Recognition of a Flavobacteriales HPt domain by a helical minibinder

The target was an HPt domain-containing protein from Flavobacteriales, possibly a single domain of it. Its binding site was a mostly helical surface of hydrophobic side chains mixed with polar and charged ones, and the binder was an 84-residue miniprotein. All structures and effects on binding were computed, and none was tested by experiment.

Target sequence: MEKLYTRKNLEVIANGDDSFVKLMLETFYSSCRKAMEEVKEALVSEDFETIGKIAHKIKPSVDTVAPALSESVRKVEAIPDNNDVELVQLFVESLSATLDQLQTDLG

Starting binder sequence: SSKEAIKEFIELMFDLIDTRQKLVDGDEDDDVEEEFKENIEEAEEALEELKKEDPEAYKKLKKYFDYLKKEIEKARKEKEEEEE

Modelled complex:
Amino acid sequence: MEKLYTRKNLEVIANGDDSFVKLMLETFYSSCRKAMEEVKEALVSEDFETIGKIAHKIKPSVDTVAPALSESVRKVEAIPDNNDVELVQLFVESLSATLDQLQTDLG
Amino acid sequence: SSKEAIKEFIELMFDLIDTRQKLVDGDEDDDVEEEFKENIEEAEEALEELKKEDPEAYKKLKKYFDYLKKEIEKARKEKEEEEE
């Protein structure tokens, strides 16, 4: 099964401490789940400024844990300038798939 | 609360890890230095709050924060040498 996230960038810092990597991944999971809920709500209200701010906030963690989504999160961050809702929907779908896989692996 | 303090600090750790990676990759511009200074200050403030909320978590997480600061400084030094 294709891996949608990586531990590699965290392991550079963890120095062999798996509990630290797990803490970072659990925090990534919970923060991104909350961010996706907020993005979905902001889409209903067409609050693109909020969507861009949410993307900006999670961008460093996406770069670290799910770098395949690094381009996508930047497109969402720029959403106030273009209103391309399909970019937001694609990002949410991709991030959701990543979080589902991570949840399964974390137990 | 302890959980919220840990979460806030971990989020700032992601900012710092990202800064290190930008320096290692060499794909940064002039504002990386300012972002680094701001992120370090915020992380130190969050770590002080964590010390109050959960001293055991503070003790462990401070070690990783100190290590990450060393790794970022190492990356900055290597970039500086490449530019000479």
């Amino acid at each position: 099964m294709e891996k949608l996230y990586t531990r590699k960038n965290l392991e550079v810092i963890a120095n062999g401490d798996d509990s630290f990597v797990k803490l970072m991944l659990e925090t990534f999971y919970s923060s991104c789940r909350k961010a996706m809920e907020e993005v979905k709500e902001a889409l209903v209200s067409e609050d693109f400024e909020t969507i861009g701010k949410i993307a900006h906030k999670i961008k460093p963690s996406v770069d670290t844990v799910a770098p395949a989504l690094s381009e996508s999160v930047r497109k969402v961050e720029a959403i106030p300038d273009n209103n391309d809702v399909e970019l937001v929907q694609l990002f949410v779908e991709s991030l959701s798939a990543t979080l589902d896989q991570l949840q399964t692996d974390l137990g | 609360s302890s959980k919220e303090a840990i979460k806030e600090f971990i989020e700032l750790m992601f900012d710092l890890i990202d800064t290190r990676q930008k320096l290692v990759d060499g794909d940064e511009d002039d504002d990386v230095e300012e972002e680094f200074k701001e992120n370090i200050e915020e992380a130190e403030e969050a770590l002080e709050e964590l010390k109050k909320e959960d001293p055991e978590a503070y003790k462990k997480l401070k070690k990783y924060f100190d290590y990450l600061k060393k790794e970022i400084e190492k990356a900055r030094k290597e970039k500086e040498e490449e530019e000479e």

On the binder's first helix, I10 lay against target L23, M24 and T27, and F14 against target M24, F28, P60, S61, T64 and V65. On its third helix, Y64 met target A14, D17 and F20, while Y67 and L68 met target I13. Each mutant was made from the best design so far and compared with it.

The first mutant, D18A/E73A, probably left affinity unaltered, according to the model. Binder D18 had rested on target P60, near the like charge of target D63. Alanine kept the proline contact and removed that charge, but binder M13 lost its contact with target F20. Binder position 73 had no steady contact with either side chain. The starting design was retained.

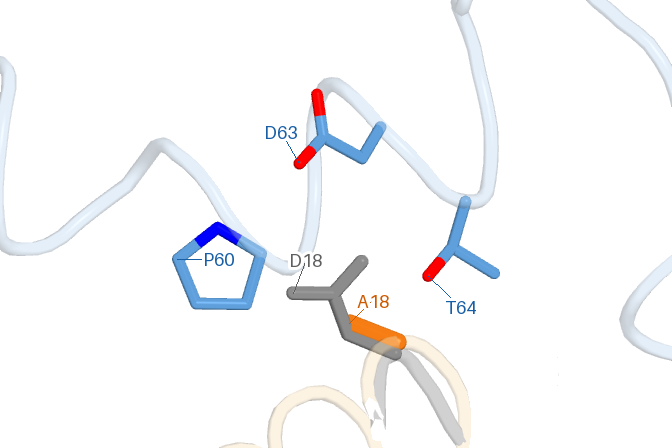
D18A beside target P60, D63 and T64, with the old side chain gray, the new one orange and target residues blue. Dashes in these pictures mark polar contacts in a single prediction; a bond that most other predictions lack is treated as absent in the text.

With K7T, predicted binding was essentially unaffected. Binder K7 had lain against target S31, close to the positive charge of target K34, whereas threonine only grazed target T27. Relief of repulsion may have offset the lost packing, and the mutation was not kept.

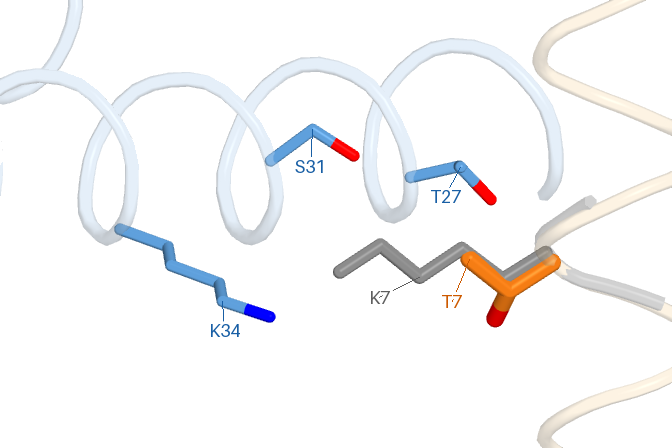
K7T with target T27, S31 and K34.

For D18A/Y64H, the computed result was a gain in binding. Alanine again removed the charge near target D63. Histidine, like tyrosine, lay against target A14, D17 and F20 and hydrogen-bonded to D17. Elsewhere, binder I17 reached target T64 and binder Y67 reached target N15. The earlier neutral result with D18A suggested a role for the smaller ring, although Y64H was never tested alone. Both mutations were carried forward.

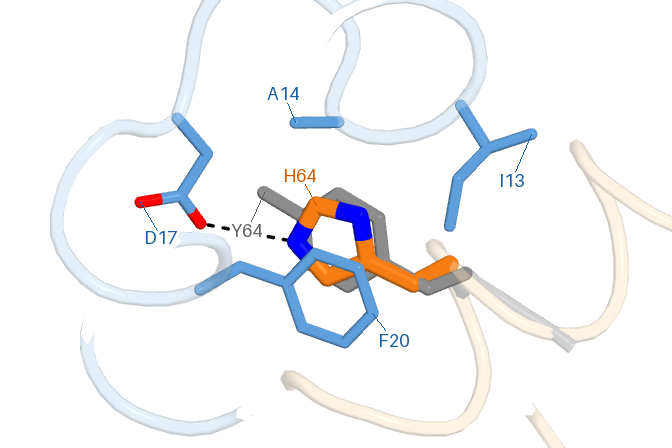
Y64H with target I13, A14, D17 and F20.

Relative to this new design, E11D/A18P seemed in the model to disfavor complex formation. Binder E11 had hydrogen-bonded to target S31, but the shorter aspartate scarcely reached target T27 and S31. Binder P18 still met target P60, while binder F14 no longer did. Proline lacks the amide hydrogen that a helix uses and may have distorted the first helix, though the lost bond to S31 could also have mattered. The pair was discarded.

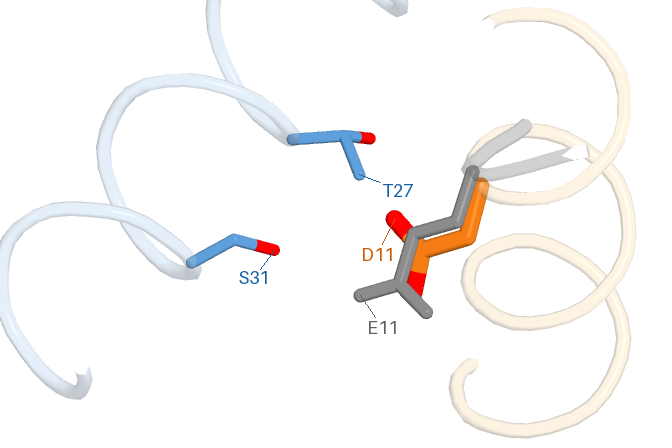
E11D with target T27 and S31.

By the model's estimate, Q21L probably raised affinity. Glutamine at this first-helix position had only brushed target N9, and leucine settled against it. Binder H64 also gained a hydrogen bond to the backbone of target I13, while binder Y67 lost target N15. Closer packing plausibly explained the gain, since even a polar residue offers surface to a nonpolar neighbor. This mutant became the best design so far.

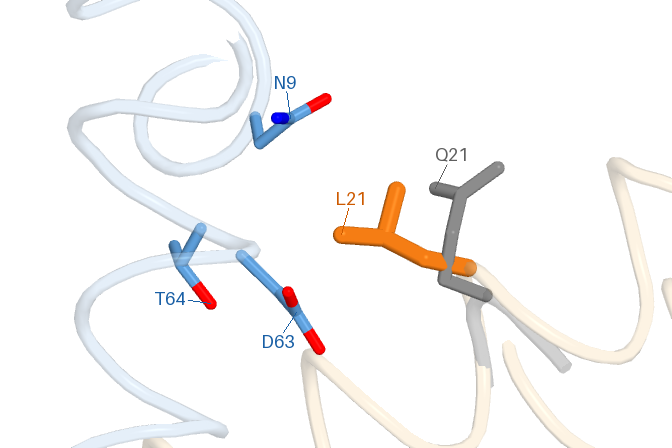
Q21L with target N9, D63 and T64.

With K7W/L21R, predicted binding suffered. Tryptophan removed the like charge near target K34, lay against target T27 and S31 and hydrogen-bonded to S31, and binder K60 gained a hydrogen bond to target S19. Arginine, however, exchanged leucine's packing for glancing contact with target N9 and D63. That loss may have outweighed the added contacts, but the two effects were not separated. Neither mutation was kept.

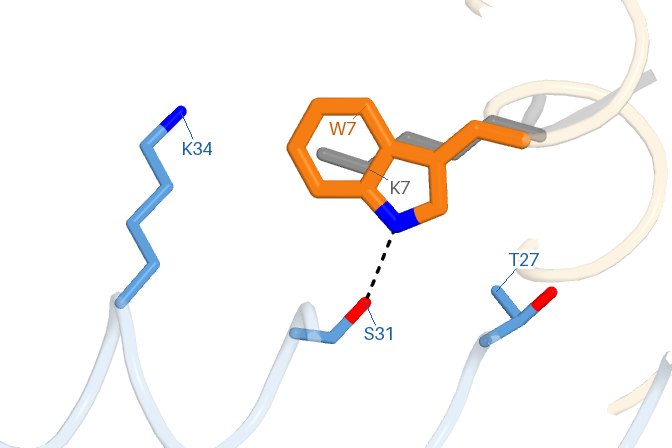
K7W with target T27, S31 and K34.

For E11Y/A18P, the computed result was a large loss of binding. Binder E11 by then only skimmed target S31 and K57, and tyrosine made fuller contact with target T27 and S31. Binder P18 stayed on target P60, but binder F14 again lost it. The recurrence cast suspicion on the helical proline, although the bulky tyrosine may have deepened the loss. The mutant was dropped.

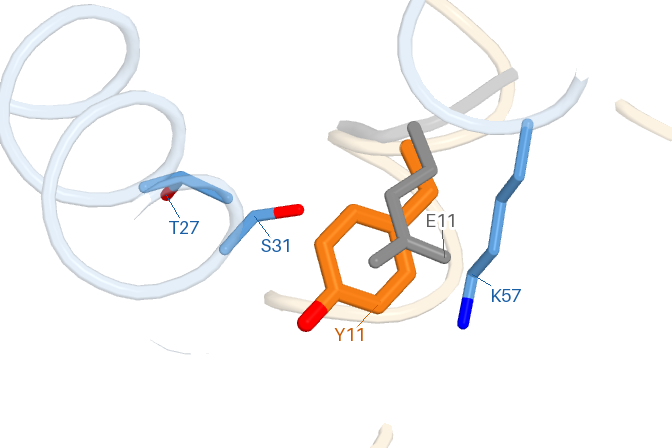
E11Y with target T27, S31 and K57.

Relative to the best design so far, I10K appeared to disfavor the modeled complex and was not kept. Lysine preserved the contacts with target L23, M24 and T27 and added a hydrogen bond to T27. Around it, however, binder I6, M13 and L61 lost their respective contacts with target L23, M24 and F20. A charge is costly to bury, and the hydrogen bond probably could not repay the disturbance of this hydrophobic patch.

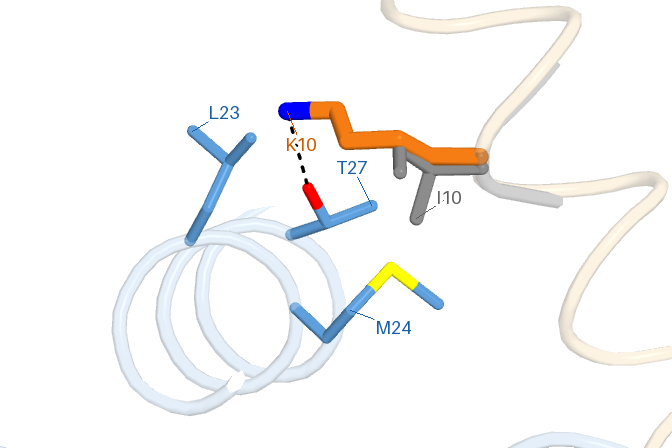
I10K with target L23, M24 and T27.

According to the model, I10V probably did not alter affinity. Valine, one carbon smaller but also branched and nonpolar, covered the same target L23, M24 and T27 without disturbing neighboring contacts. Isoleucine was retained.

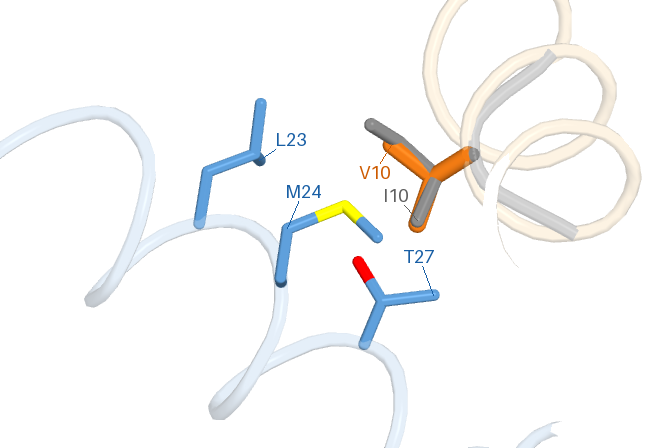
I10V with target L23, M24 and T27.

With D15K/Y67I, predicted binding improved. On the first helix, lysine rested on target P60, which aspartate had hardly reached. On the third, isoleucine kept tyrosine's contact with target I13 and added target N15. Binder E71 gained target V12, while binder M13 lost target M24. Better packing by either helix could have been responsible, and both mutations were carried forward.

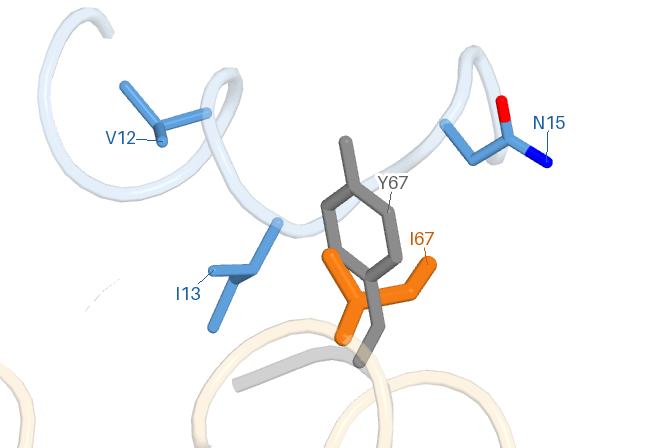
Y67I with target V12, I13 and N15.

For N39Y/E71K, computed binding was on a par with the best design so far. Binder position 39, on the second helix, made no lasting target contact before or after. Lysine at binder position 71 lay on target V12 as glutamate had, suggesting that this contact depended on the side chain's carbon stem more than its charge. Neither mutation was adopted.

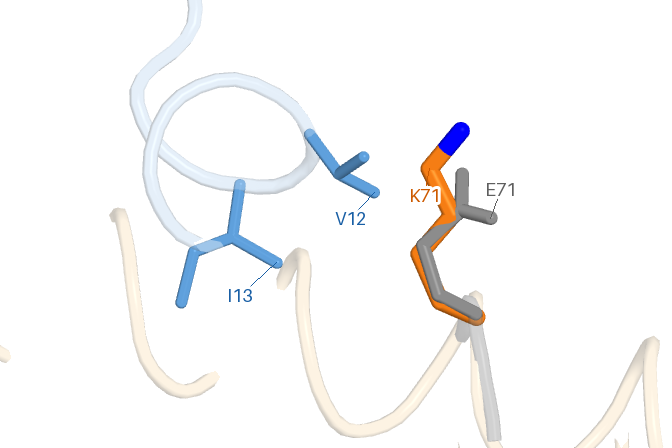
E71K with target V12 and I13.

K7T/I10V seemed to leave complex formation unaffected in the model. Threonine again removed the charge near target K34 and just touched target T27, valine kept isoleucine's partners, and binder L61 picked up target L23. Mutations that had been neutral separately were thus neutral together, and they were set aside.

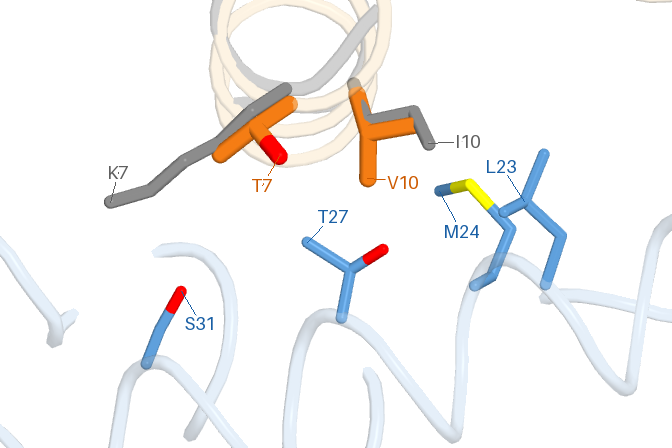
K7T/I10V with target L23, M24, T27 and S31.

D31H probably made no difference to predicted affinity. This binder loop position had no persistent contact with the target as either aspartate or histidine, which likely explained the result. Aspartate stayed.

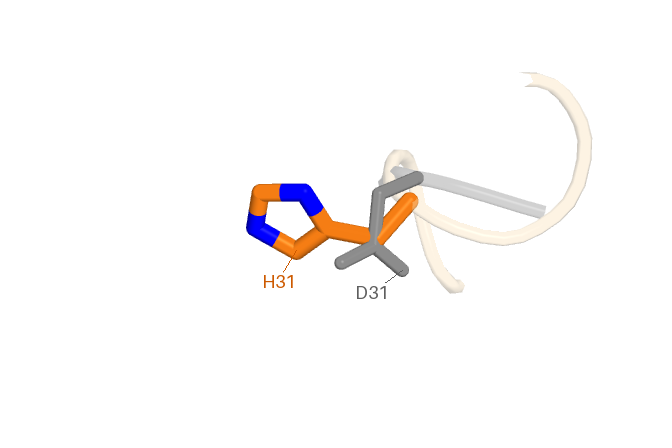
D31H, with no target residue near enough to be drawn.

With I10M/L68S, predicted binding suffered greatly. Methionine still met target L23, M24 and T27, and serine still met target I13. Binder M13 shifted from target F20 to M24, while binder F14 and I17 gained target T27 and N9, respectively. These contacts did not readily explain so large a loss. A small polar serine may have covered target I13 poorly or weakened the binder's own packing, but the flexible methionine could not be excluded as a cause. Both were discarded.

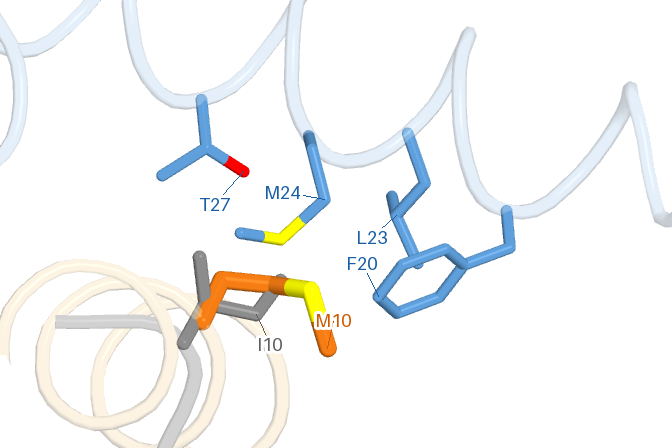
I10M with target F20, L23, M24 and T27.

For I10V/V24Q, the computed result was parity in binding. Valine held target L23, M24 and T27, and binder L61 gained target L23. Binder position 24, farther along the first helix, formed no stable target contact as valine or glutamine. The best design so far was unchanged.

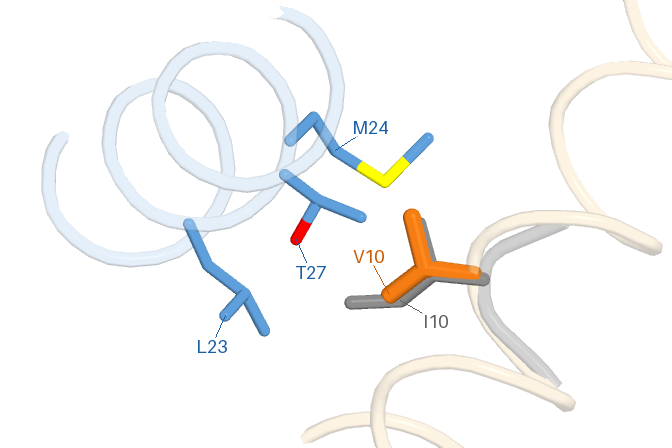
I10V with target L23, M24 and T27.

I10V alone, now in the design carrying D15K/Y67I, appeared to leave the modeled complex about as favorable as before. Valine kept the same target partners, and the added contact between binder L61 and target L23 brought no evident benefit. It was not adopted.

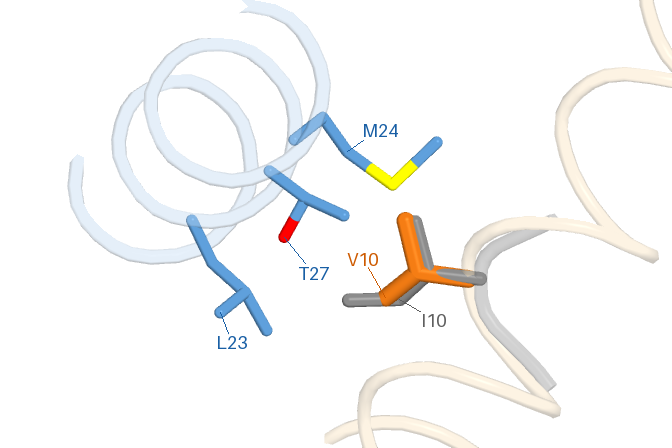
I10V beside target L23, M24 and T27.

Per the model, I10V/D25A probably left affinity where it was. Valine's contacts and that of binder L61 with target L23 recurred, and first-helix position 25 of the binder had no steady target partner with or without its charge. Neither mutation was kept.

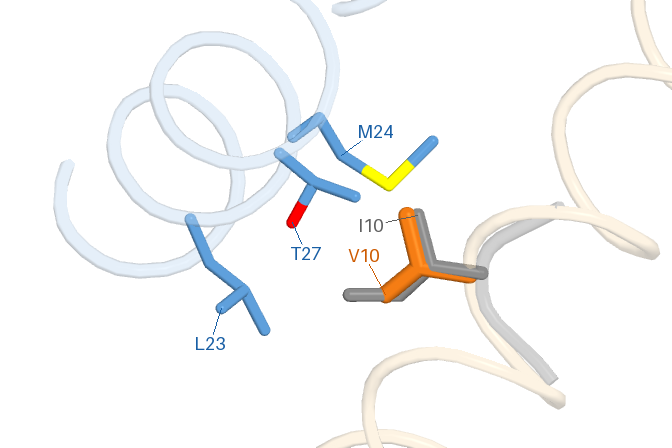
I10V shown with target L23, M24 and T27.

The best design overall carried D15K/D18A/Q21L/Y64H/Y67I. It was predicted to bind far better than the starting design, and its interface was modeled with confidence.

Final binder sequence: SSKEAIKEFIELMFKLIATRLKLVDGDEDDDVEEEFKENIEEAEEALEELKKEDPEAYKKLKKHFDILKKEIEKARKEKEEEEE

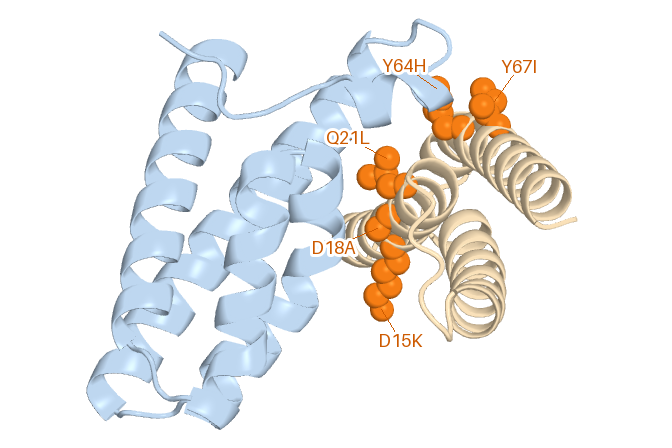
The final complex, with the target pale blue, the binder pale orange and side chains that differ from the start as orange spheres.

The predictions favored a largely nonpolar face built from the binder's first and third helices. On the first, isoleucine or valine at position 10 suited target L23, M24 and T27, and leucine at 21 suited target N9. Binder K15 and A18, each introduced alongside another mutation, replaced acidic residues beside target P60. Binder F14 spanned target M24, P60, S61, T64 and V65, flanked by binder M13 and I17, although none of these was varied. On the third helix, the favored design used histidine at 64 to hydrogen-bond to target D17 and the backbone of target I13, with aliphatic side chains at 67 and 68 covering I13.

The predictions argued against lysine at binder position 10 and, with the uncertainty of paired mutations, against proline at 18, arginine at 21 and serine at 68, as well as the substitutions that accompanied them. Changes away from the interface made little difference, and new hydrogen bonds did not improve predicted binding in the mutants that put a charge in place of binder I10 or L21.